# Side-chain swaps in a minibinder against shikimate kinase

The binder covers a surface of shikimate kinase from Chloroflexota made of several helices and their neighbouring loops, where exposed nonpolar side chains lie among arginines. All structures and outcomes here come from a computational model and, though plausible, have not been checked by experiment.

Target sequence: MSLPSIVLIGPSKAGKTTLARALGEATGWPWLDLDKLRWDYYAEIGYDPALADAHRRHGGIVELAQYWRPFDVYGVERVLHDYPTGHVIAFGAGHSYYDAPGLFRRARKALAPFPHVILLLPSPDIVVSAAELERRLRESEPDMEEISIRGIMAMNRTFLTHPSNARLAKRTVYTLGKSIDELVTELLYGRK

Starting binder, 64 residues: EYEPITQDDIDMLAYIYKQAFGGDSDDDDDDNEFRILHFLNTLDYLEKRLGKENARKALKLAIK

In silico complex, binder last:
Amino acid sequence: MSLPSIVLIGPSKAGKTTLARALGEATGWPWLDLDKLRWDYYAEIGYDPALADAHRRHGGIVELAQYWRPFDVYGVERVLHDYPTGHVIAFGAGHSYYDAPGLFRRARKALAPFPHVILLLPSPDIVVSAAELERRLRESEPDMEEISIRGIMAMNRTFLTHPSNARLAKRTVYTLGKSIDELVTELLYGRK
Amino acid sequence: EYEPITQDDIDMLAYIYKQAFGGDSDDDDDDNEFRILHFLNTLDYLEKRLGKENARKALKLAIK
């Protein structure tokens, strides 16, 4: 296993997990979901689930995400160190967003040796992207309370308008109107 | 056709404006590029949704 791992970044509901699974099937590579894997890494530096829950109860998903940022960048550093080759790694939406310059520089440094850091967005039109991500969220979570949807969509608008994702990405792929098979073909057999 | 201004639009813009230009701007001008770009991209997003006139109104309300 000598080829660099493929990293997928982007906002919530951009299709990172689905595409990572499909790329893993097409390449024969294991794929990783950092949203599931991160907790062991976070524990290494003192992540406190009770404090996280207090933040969520007090200020919702937005405040919880702020508590996560230092842990998120550590998780990025650790997963890329542990799986530098032969894997497809789906980042969580917060793993590619850093407003604090020091945290952003750590993420950029960790991603620098990876030639395949792919940002997934629905559309080059940010208004179309925001609307499509909301539609996907509402379809996949029909029982979610409106306050929770608004919180997630507020974070997604931040992920779309903030430069972090664009500056970390080495390639952007637009997904609206494309099947998973088309996306896999584009990524594996299209031009670099 | 443009959408009406919402309170969420005003609140978003107020927060992002404060991050870019508020409070402790004396210390990190070289490192503040992302917050300024975030603000400018948010204005562009609002102009596309609300039209230029209403985006300007939202900004005035946000920076009260």

The starting binder meets the target through its second helix. At one end, binder Phe34 lies against target Phe104 and Pro163; in the middle, binder His38 and Asn41 hydrogen-bond to target Thr161; at the other end, binder Tyr45 covers target Ile126 and Val127. Each candidate is made from, and compared with, the incumbent, the design leading at that point.

## Asp31 to Met

Binder Asp31, in the second helix, rests against target Pro101. Swapping it for Met leaves the ranking essentially unchanged, and the starting design stays the incumbent.

Met reaches target Asp99 and Ala100 as well as Pro101. Binder Asp28 gains a salt bridge to target Arg105, while binder Arg35 loses one to Asp99, so gains and losses may cancel.

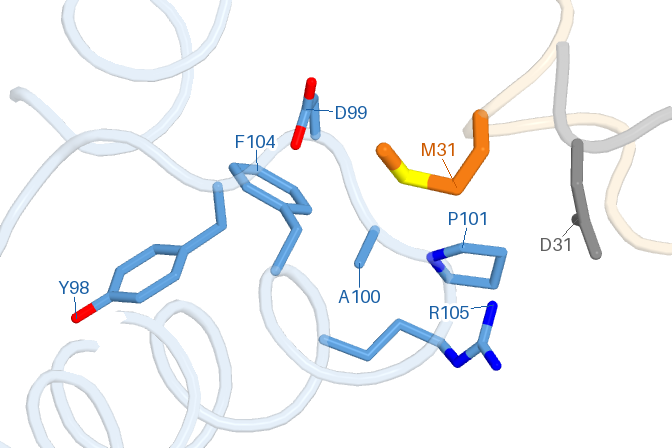
Asp31 to Met near target Asp99, Ala100 and Pro101, with the old side chain gray, the new one orange and target residues blue. Each close-up shows one of several predicted models, with close polar atoms joined by dashes; the text follows the consensus of the predictions, so the two can differ.

## Ile16 to Thr, Asp27 to Phe and Thr42 to Ala

Binder Ile16, in the first helix, and Asp27, in the connecting loop, make no lasting contact with the target, and Thr42, in the second helix, only grazes target Thr161. The candidate is expected to be a stronger binder and becomes the incumbent, carrying all three swaps forward.

None of the new side chains gains a contact. Elsewhere, binder Asp8 forms a salt bridge with target Arg150, and binder Arg35 loses its bridge to target Asp99. The benefit may be indirect and cannot be assigned to any one swap.

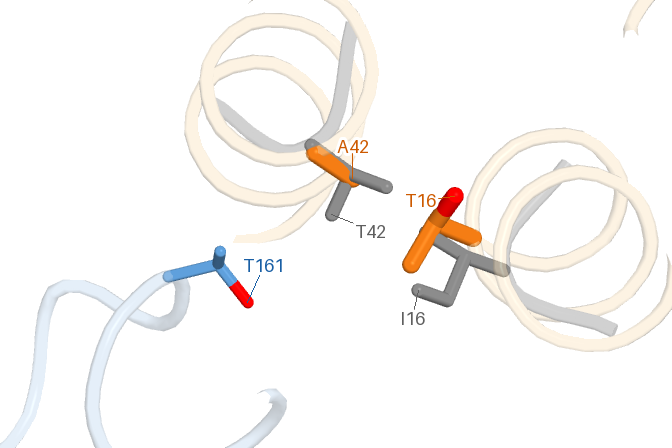
Thr42 to Ala and Ile16 to Thr, shown with target Thr161.

## Asp8 to Thr

In the first helix, binder Asp8 pairs with target Arg150 and Arg157. With Thr in its place the candidate ranks worse and is set aside.

Thr only brushes Arg157. A neutral side chain cannot form salt bridges, which probably accounts for the loss.

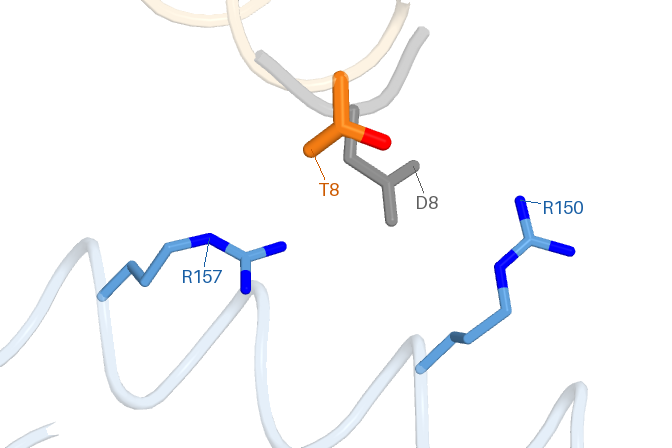
Asp8 to Thr beside target Arg150 and Arg157.

## Asp30 to Glu

Binder Asp30 sits early in the second helix, with no persistent target contact. Lengthening it to Glu is predicted to be helpful, and this candidate takes over as incumbent.

Glu30 lies against target Phe104 and forms a salt bridge with target Arg108, while binder Met12 gains contact with target Thr161. The extra methylene seems to bring the same charge within reach of a partner.

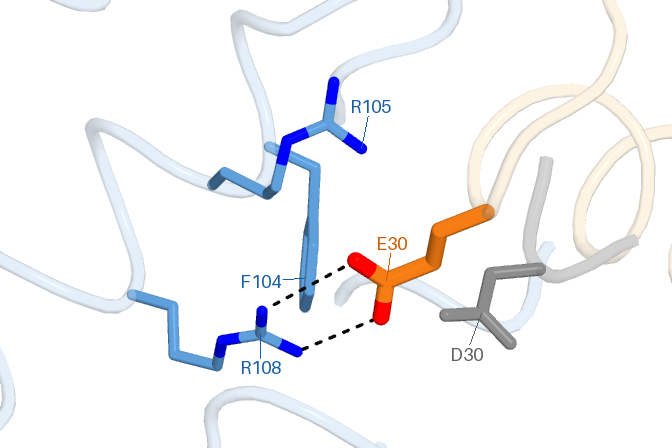
Asp30 to Glu with target Phe104, Arg105 and Arg108.

## Asp8 to Glu, Phe27 to Ile and Tyr45 to Asp

Binder Asp8 bridges to target Arg150 and Arg157, Phe27 has no regular partner, and Tyr45 covers target Ile126, Val127, Ala130 and Arg157. Together the swaps are expected to give a much weaker binder, and none is kept.

The model cannot place this candidate reliably, so its contacts are unknown. Replacing an aromatic ring with a small charged group on a largely nonpolar patch is the most plausible cause, but the three swaps are not separated.

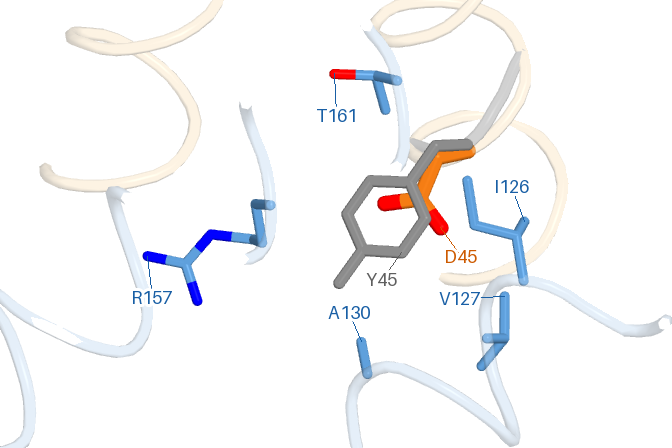
Tyr45 to Asp, overlaid on the earlier design's pose, with target Ile126, Val127, Ala130, Arg157 and Thr161.

## Met12 to Gln

Binder Met12, in the first helix, leans on target Arg157 and Thr161. The Gln candidate ranks far worse, leaving the incumbent in place.

Gln hydrogen-bonds to target Arg157 and Thr158. Binder Asp8 loses its salt bridge to Arg157, although binder Asp28 gains one to target Arg105. The new hydrogen bonds may fail to repay the cost of taking a polar amide out of water and disturbing the neighbouring charge pair.

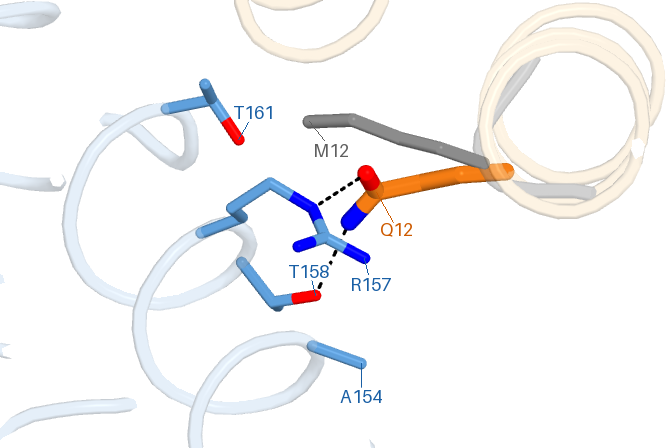
Met12 to Gln among target Ala154, Arg157, Thr158 and Thr161.

## Arg49 to Tyr

Late in the second helix, binder Arg49 touches target Val127. A swap to Tyr is predicted to be very harmful and is discarded.

The binder adopts a different pose, with Tyr49 against target Pro101, Phe104 and Arg167, at the other end of the site. These contacts belong to a rearranged complex and do not explain why the original arrangement is lost.

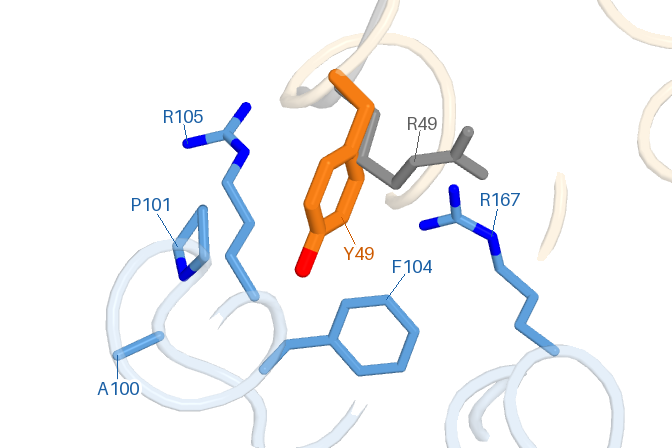
Arg49 to Tyr, with the old binder overlaid on the new pose, near target Pro101, Phe104 and Arg167.

## Leu37 to Tyr

Binder Leu37, midway along the second helix, sits against target Pro163. With Tyr here, the candidate is expected to be a far weaker binder, and the incumbent stands.

Tyr only skims target Thr161, Pro163 and Arg167. Binder Met12 also loses contact with Thr161, and binder Glu30 with target Phe104. The ring may be too bulky, loosening the fit on either side.

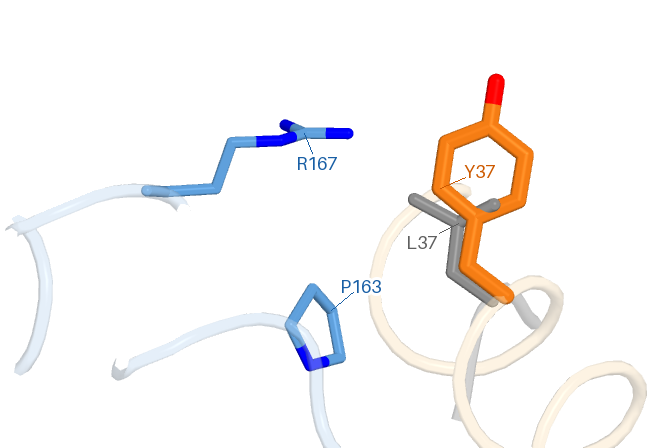
Leu37 to Tyr next to target Pro163 and Arg167.

## Phe34 to Met

Binder Phe34 nestles among target Phe104, His162, Pro163 and Arg167. The Met candidate ranks better and becomes the incumbent.

Met keeps the same partners. In the binder loop, Phe27 gains contact with target Ala100 and Asp28 bridges to target Arg105, while binder Leu37 loses contact with Pro163. A slimmer nonpolar side chain may let the loop settle closer to the target.

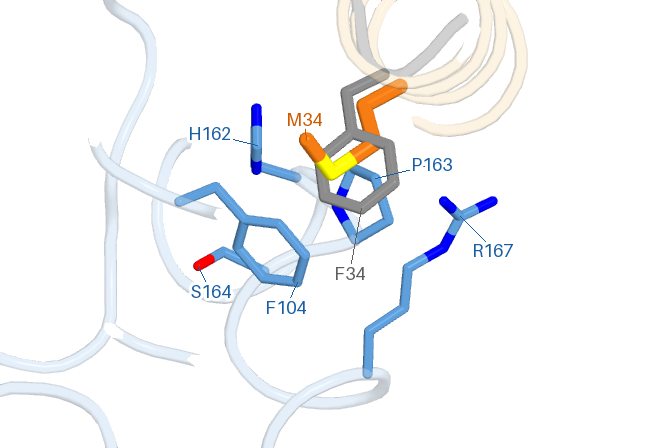
Phe34 to Met with target Phe104, His162, Pro163 and Arg167.

## Phe27 to Tyr, Asp31 to Glu and Met34 to Leu

Binder Phe27 now rests on target Ala100 and Pro101, Asp31 grazes target Pro101 and Gly102, and Met34 occupies the patch by target Phe104. The combination is predicted to be harmless but offers no advantage, so it is not adopted.

Tyr27 keeps the ring's contacts and hydrogen-bonds to the backbone of target Asp99. Glu31 meets Pro101 and hydrogen-bonds to the Gly102 backbone. Leu34 retains the partners of Met, and binder Leu37 regains target Pro163. The added hydrogen bonds may merely replace bonds to water, or opposing effects may cancel.

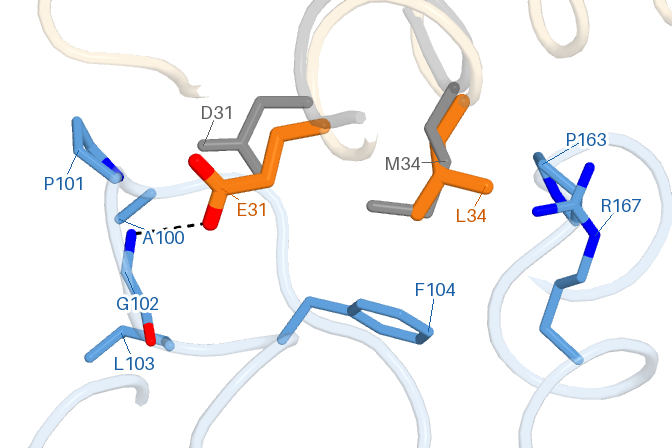
Met34 to Leu and Asp31 to Glu near target Pro101, Gly102, Phe104 and Pro163.

## Asp26 to Glu

Binder Asp26, in the loop, makes glancing contact with target Pro101. Glu ranks level with it, and the incumbent is retained.

The longer side chain lies more fully against Pro101. Proline offers the carboxylate no charged partner, which may be why extra reach brings nothing here.

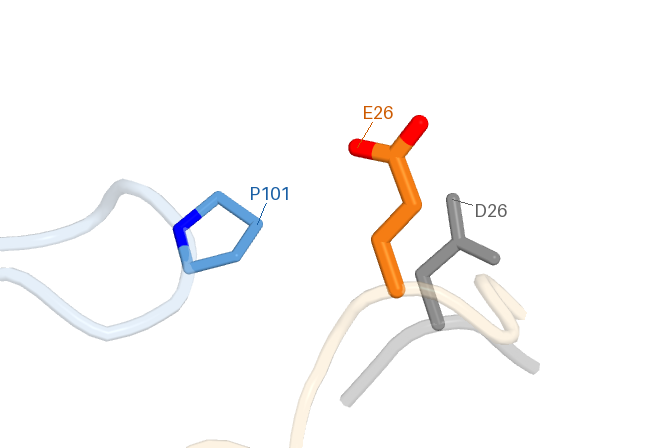
Asp26 to Glu beside target Pro101.

## Met12 to Leu

Binder Met12 still lies against target Arg157 and Thr161. The Leu candidate is expected to be neither a stronger nor a weaker binder, and Met stays.

Leu makes only light contact with target Thr158 and Thr161. Since close packing appears dispensable, the earlier penalty for Gln more likely reflects its polarity than the loss of methionine's contacts.

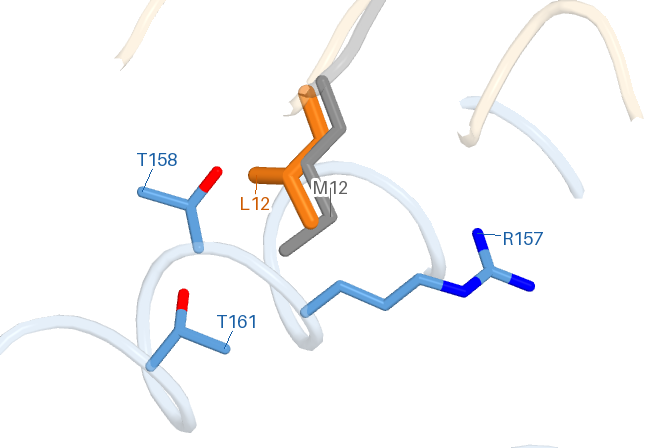
Met12 to Leu with target Arg157, Thr158 and Thr161.

## Leu40 to Lys

Binder Leu40, in the second helix, does not engage the target. Swapping it for Lys is predicted to be harmless, without displacing the incumbent.

Lys likewise stays clear of the target, though binder Leu37 regains contact with target Pro163. The charge is probably tolerated because it lies outside the interface.

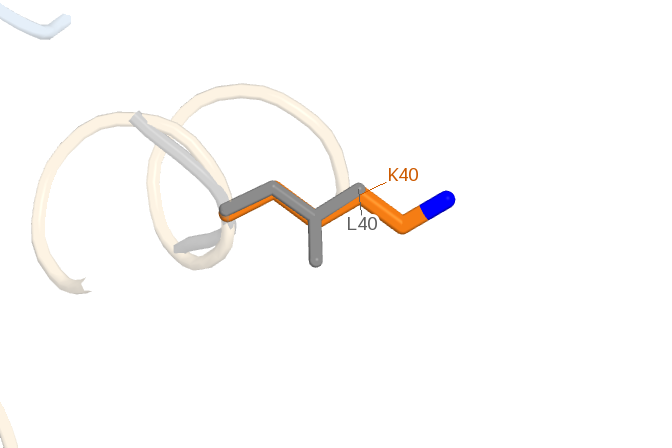
Leu40 to Lys, with no target residue near enough to be drawn.

## Tyr45 to Trp

Binder Tyr45 spans target Ile126, Val127, Ala130, Arg157 and Thr161. Trp ranks worse and is not carried forward.

The larger ring touches the same residues, so the contacts do not explain the drop. The patch may simply match the shape of Tyr more closely.

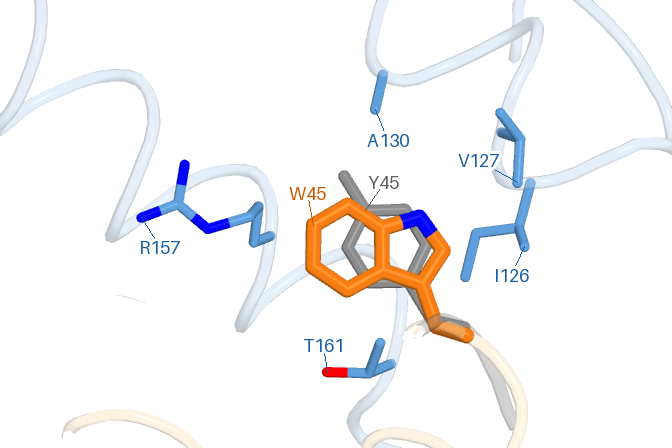
Tyr45 to Trp against target Ile126, Val127, Ala130, Arg157 and Thr161.

## Glu30 to Tyr, Met34 to Leu and Arg49 to Leu

Binder Glu30 touches target Phe104 and pairs with Arg108, Met34 sits between target Phe104 and Pro163, and Arg49 meets target Val127. This set of swaps is predicted to be severely harmful, and the incumbent remains.

No dependable placement emerges for the candidate. Leu34 is tolerated in an earlier combination, so suspicion falls on losing the Glu30 salt bridge, Arg49 or both, though neither swap is tested alone.

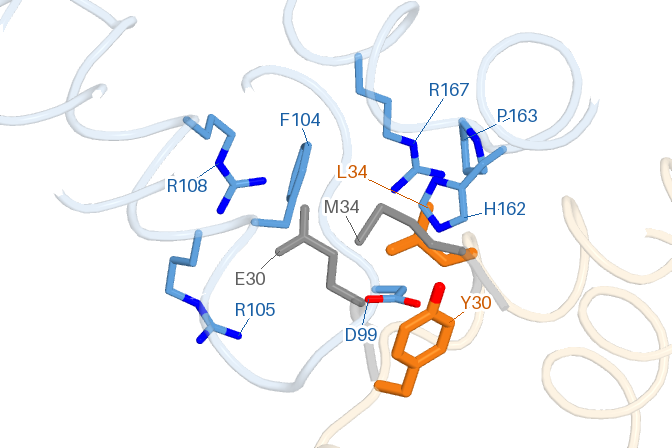
Met34 to Leu and Glu30 to Tyr, overlaid on the earlier design's pose, with target Phe104, Arg108, Pro163 and Arg167.

## Tyr15 to His

From the first helix, binder Tyr15 hydrogen-bonds to target Asp99. The ranking hardly moves with His, and Tyr is kept.

The shorter His makes no sustained contact with the target, suggesting that this hydrogen bond contributes little.

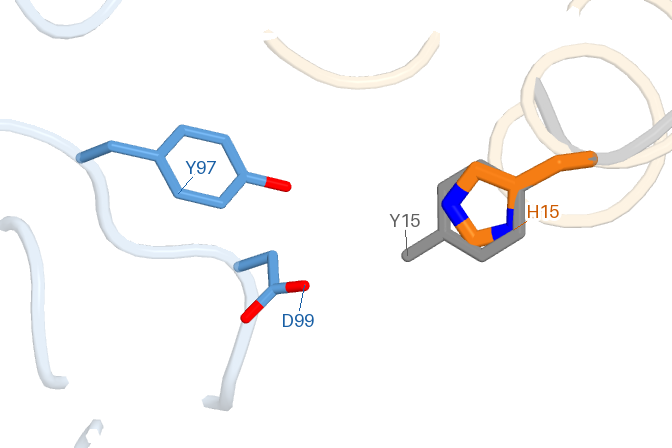
Tyr15 to His near target Tyr97 and Asp99.

## The final design

The best design overall is the incumbent produced by Phe34 to Met, which also carries Ile16 to Thr, Asp27 to Phe, Thr42 to Ala and Asp30 to Glu. It ranks far better than the starting binder, and its interface is predicted with confidence.

Final binder: EYEPITQDDIDMLAYTYKQAFGGDSDFDDEDNEMRILHFLNALDYLEKRLGKENARKALKLAIK

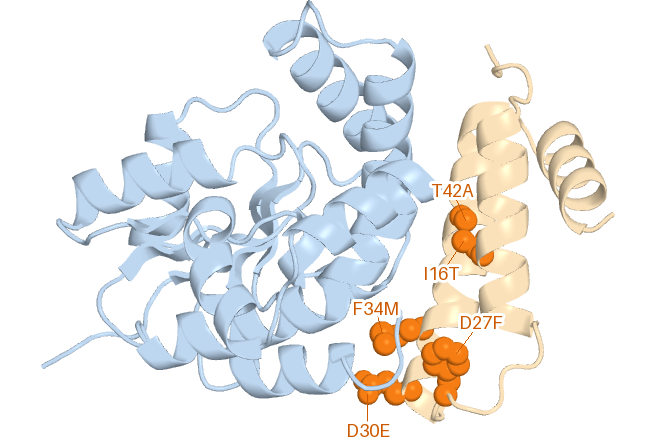
The whole final complex, with the target pale blue, the binder pale orange and side chains that differ from the start as orange spheres.

## What the predictions favor

The predictions favor a helix with nonpolar anchors at both ends of the site. At binder position 34, Met suits the target's Phe104 and Pro163 patch better than Phe, and Leu is tolerated in one combination. At position 45, Tyr suits target Ile126 and Val127 better than Trp. Between them, binder His38 and Asn41 hydrogen-bond to target Thr161, although neither is varied. Position 12 appears to need a nonpolar side chain, either Met or Leu.

Around these anchors, the model favors acidic residues that reach the target's arginines, with the clearest support for binder Asp8 at Arg150 and Glu30 at Arg108. Binder Asp28 and Glu33 also pair with target Arg105 and Arg167, but are not tested directly.

The swaps to avoid, on these predictions, are Thr at binder position 8, Gln at 12, Tyr at 37 or 49, Trp at 45 and probably Asp at 45. Positions 15, 26, 31 and 40 accept the swaps tried, and extra contacts or hydrogen bonds do not by themselves improve predicted binding.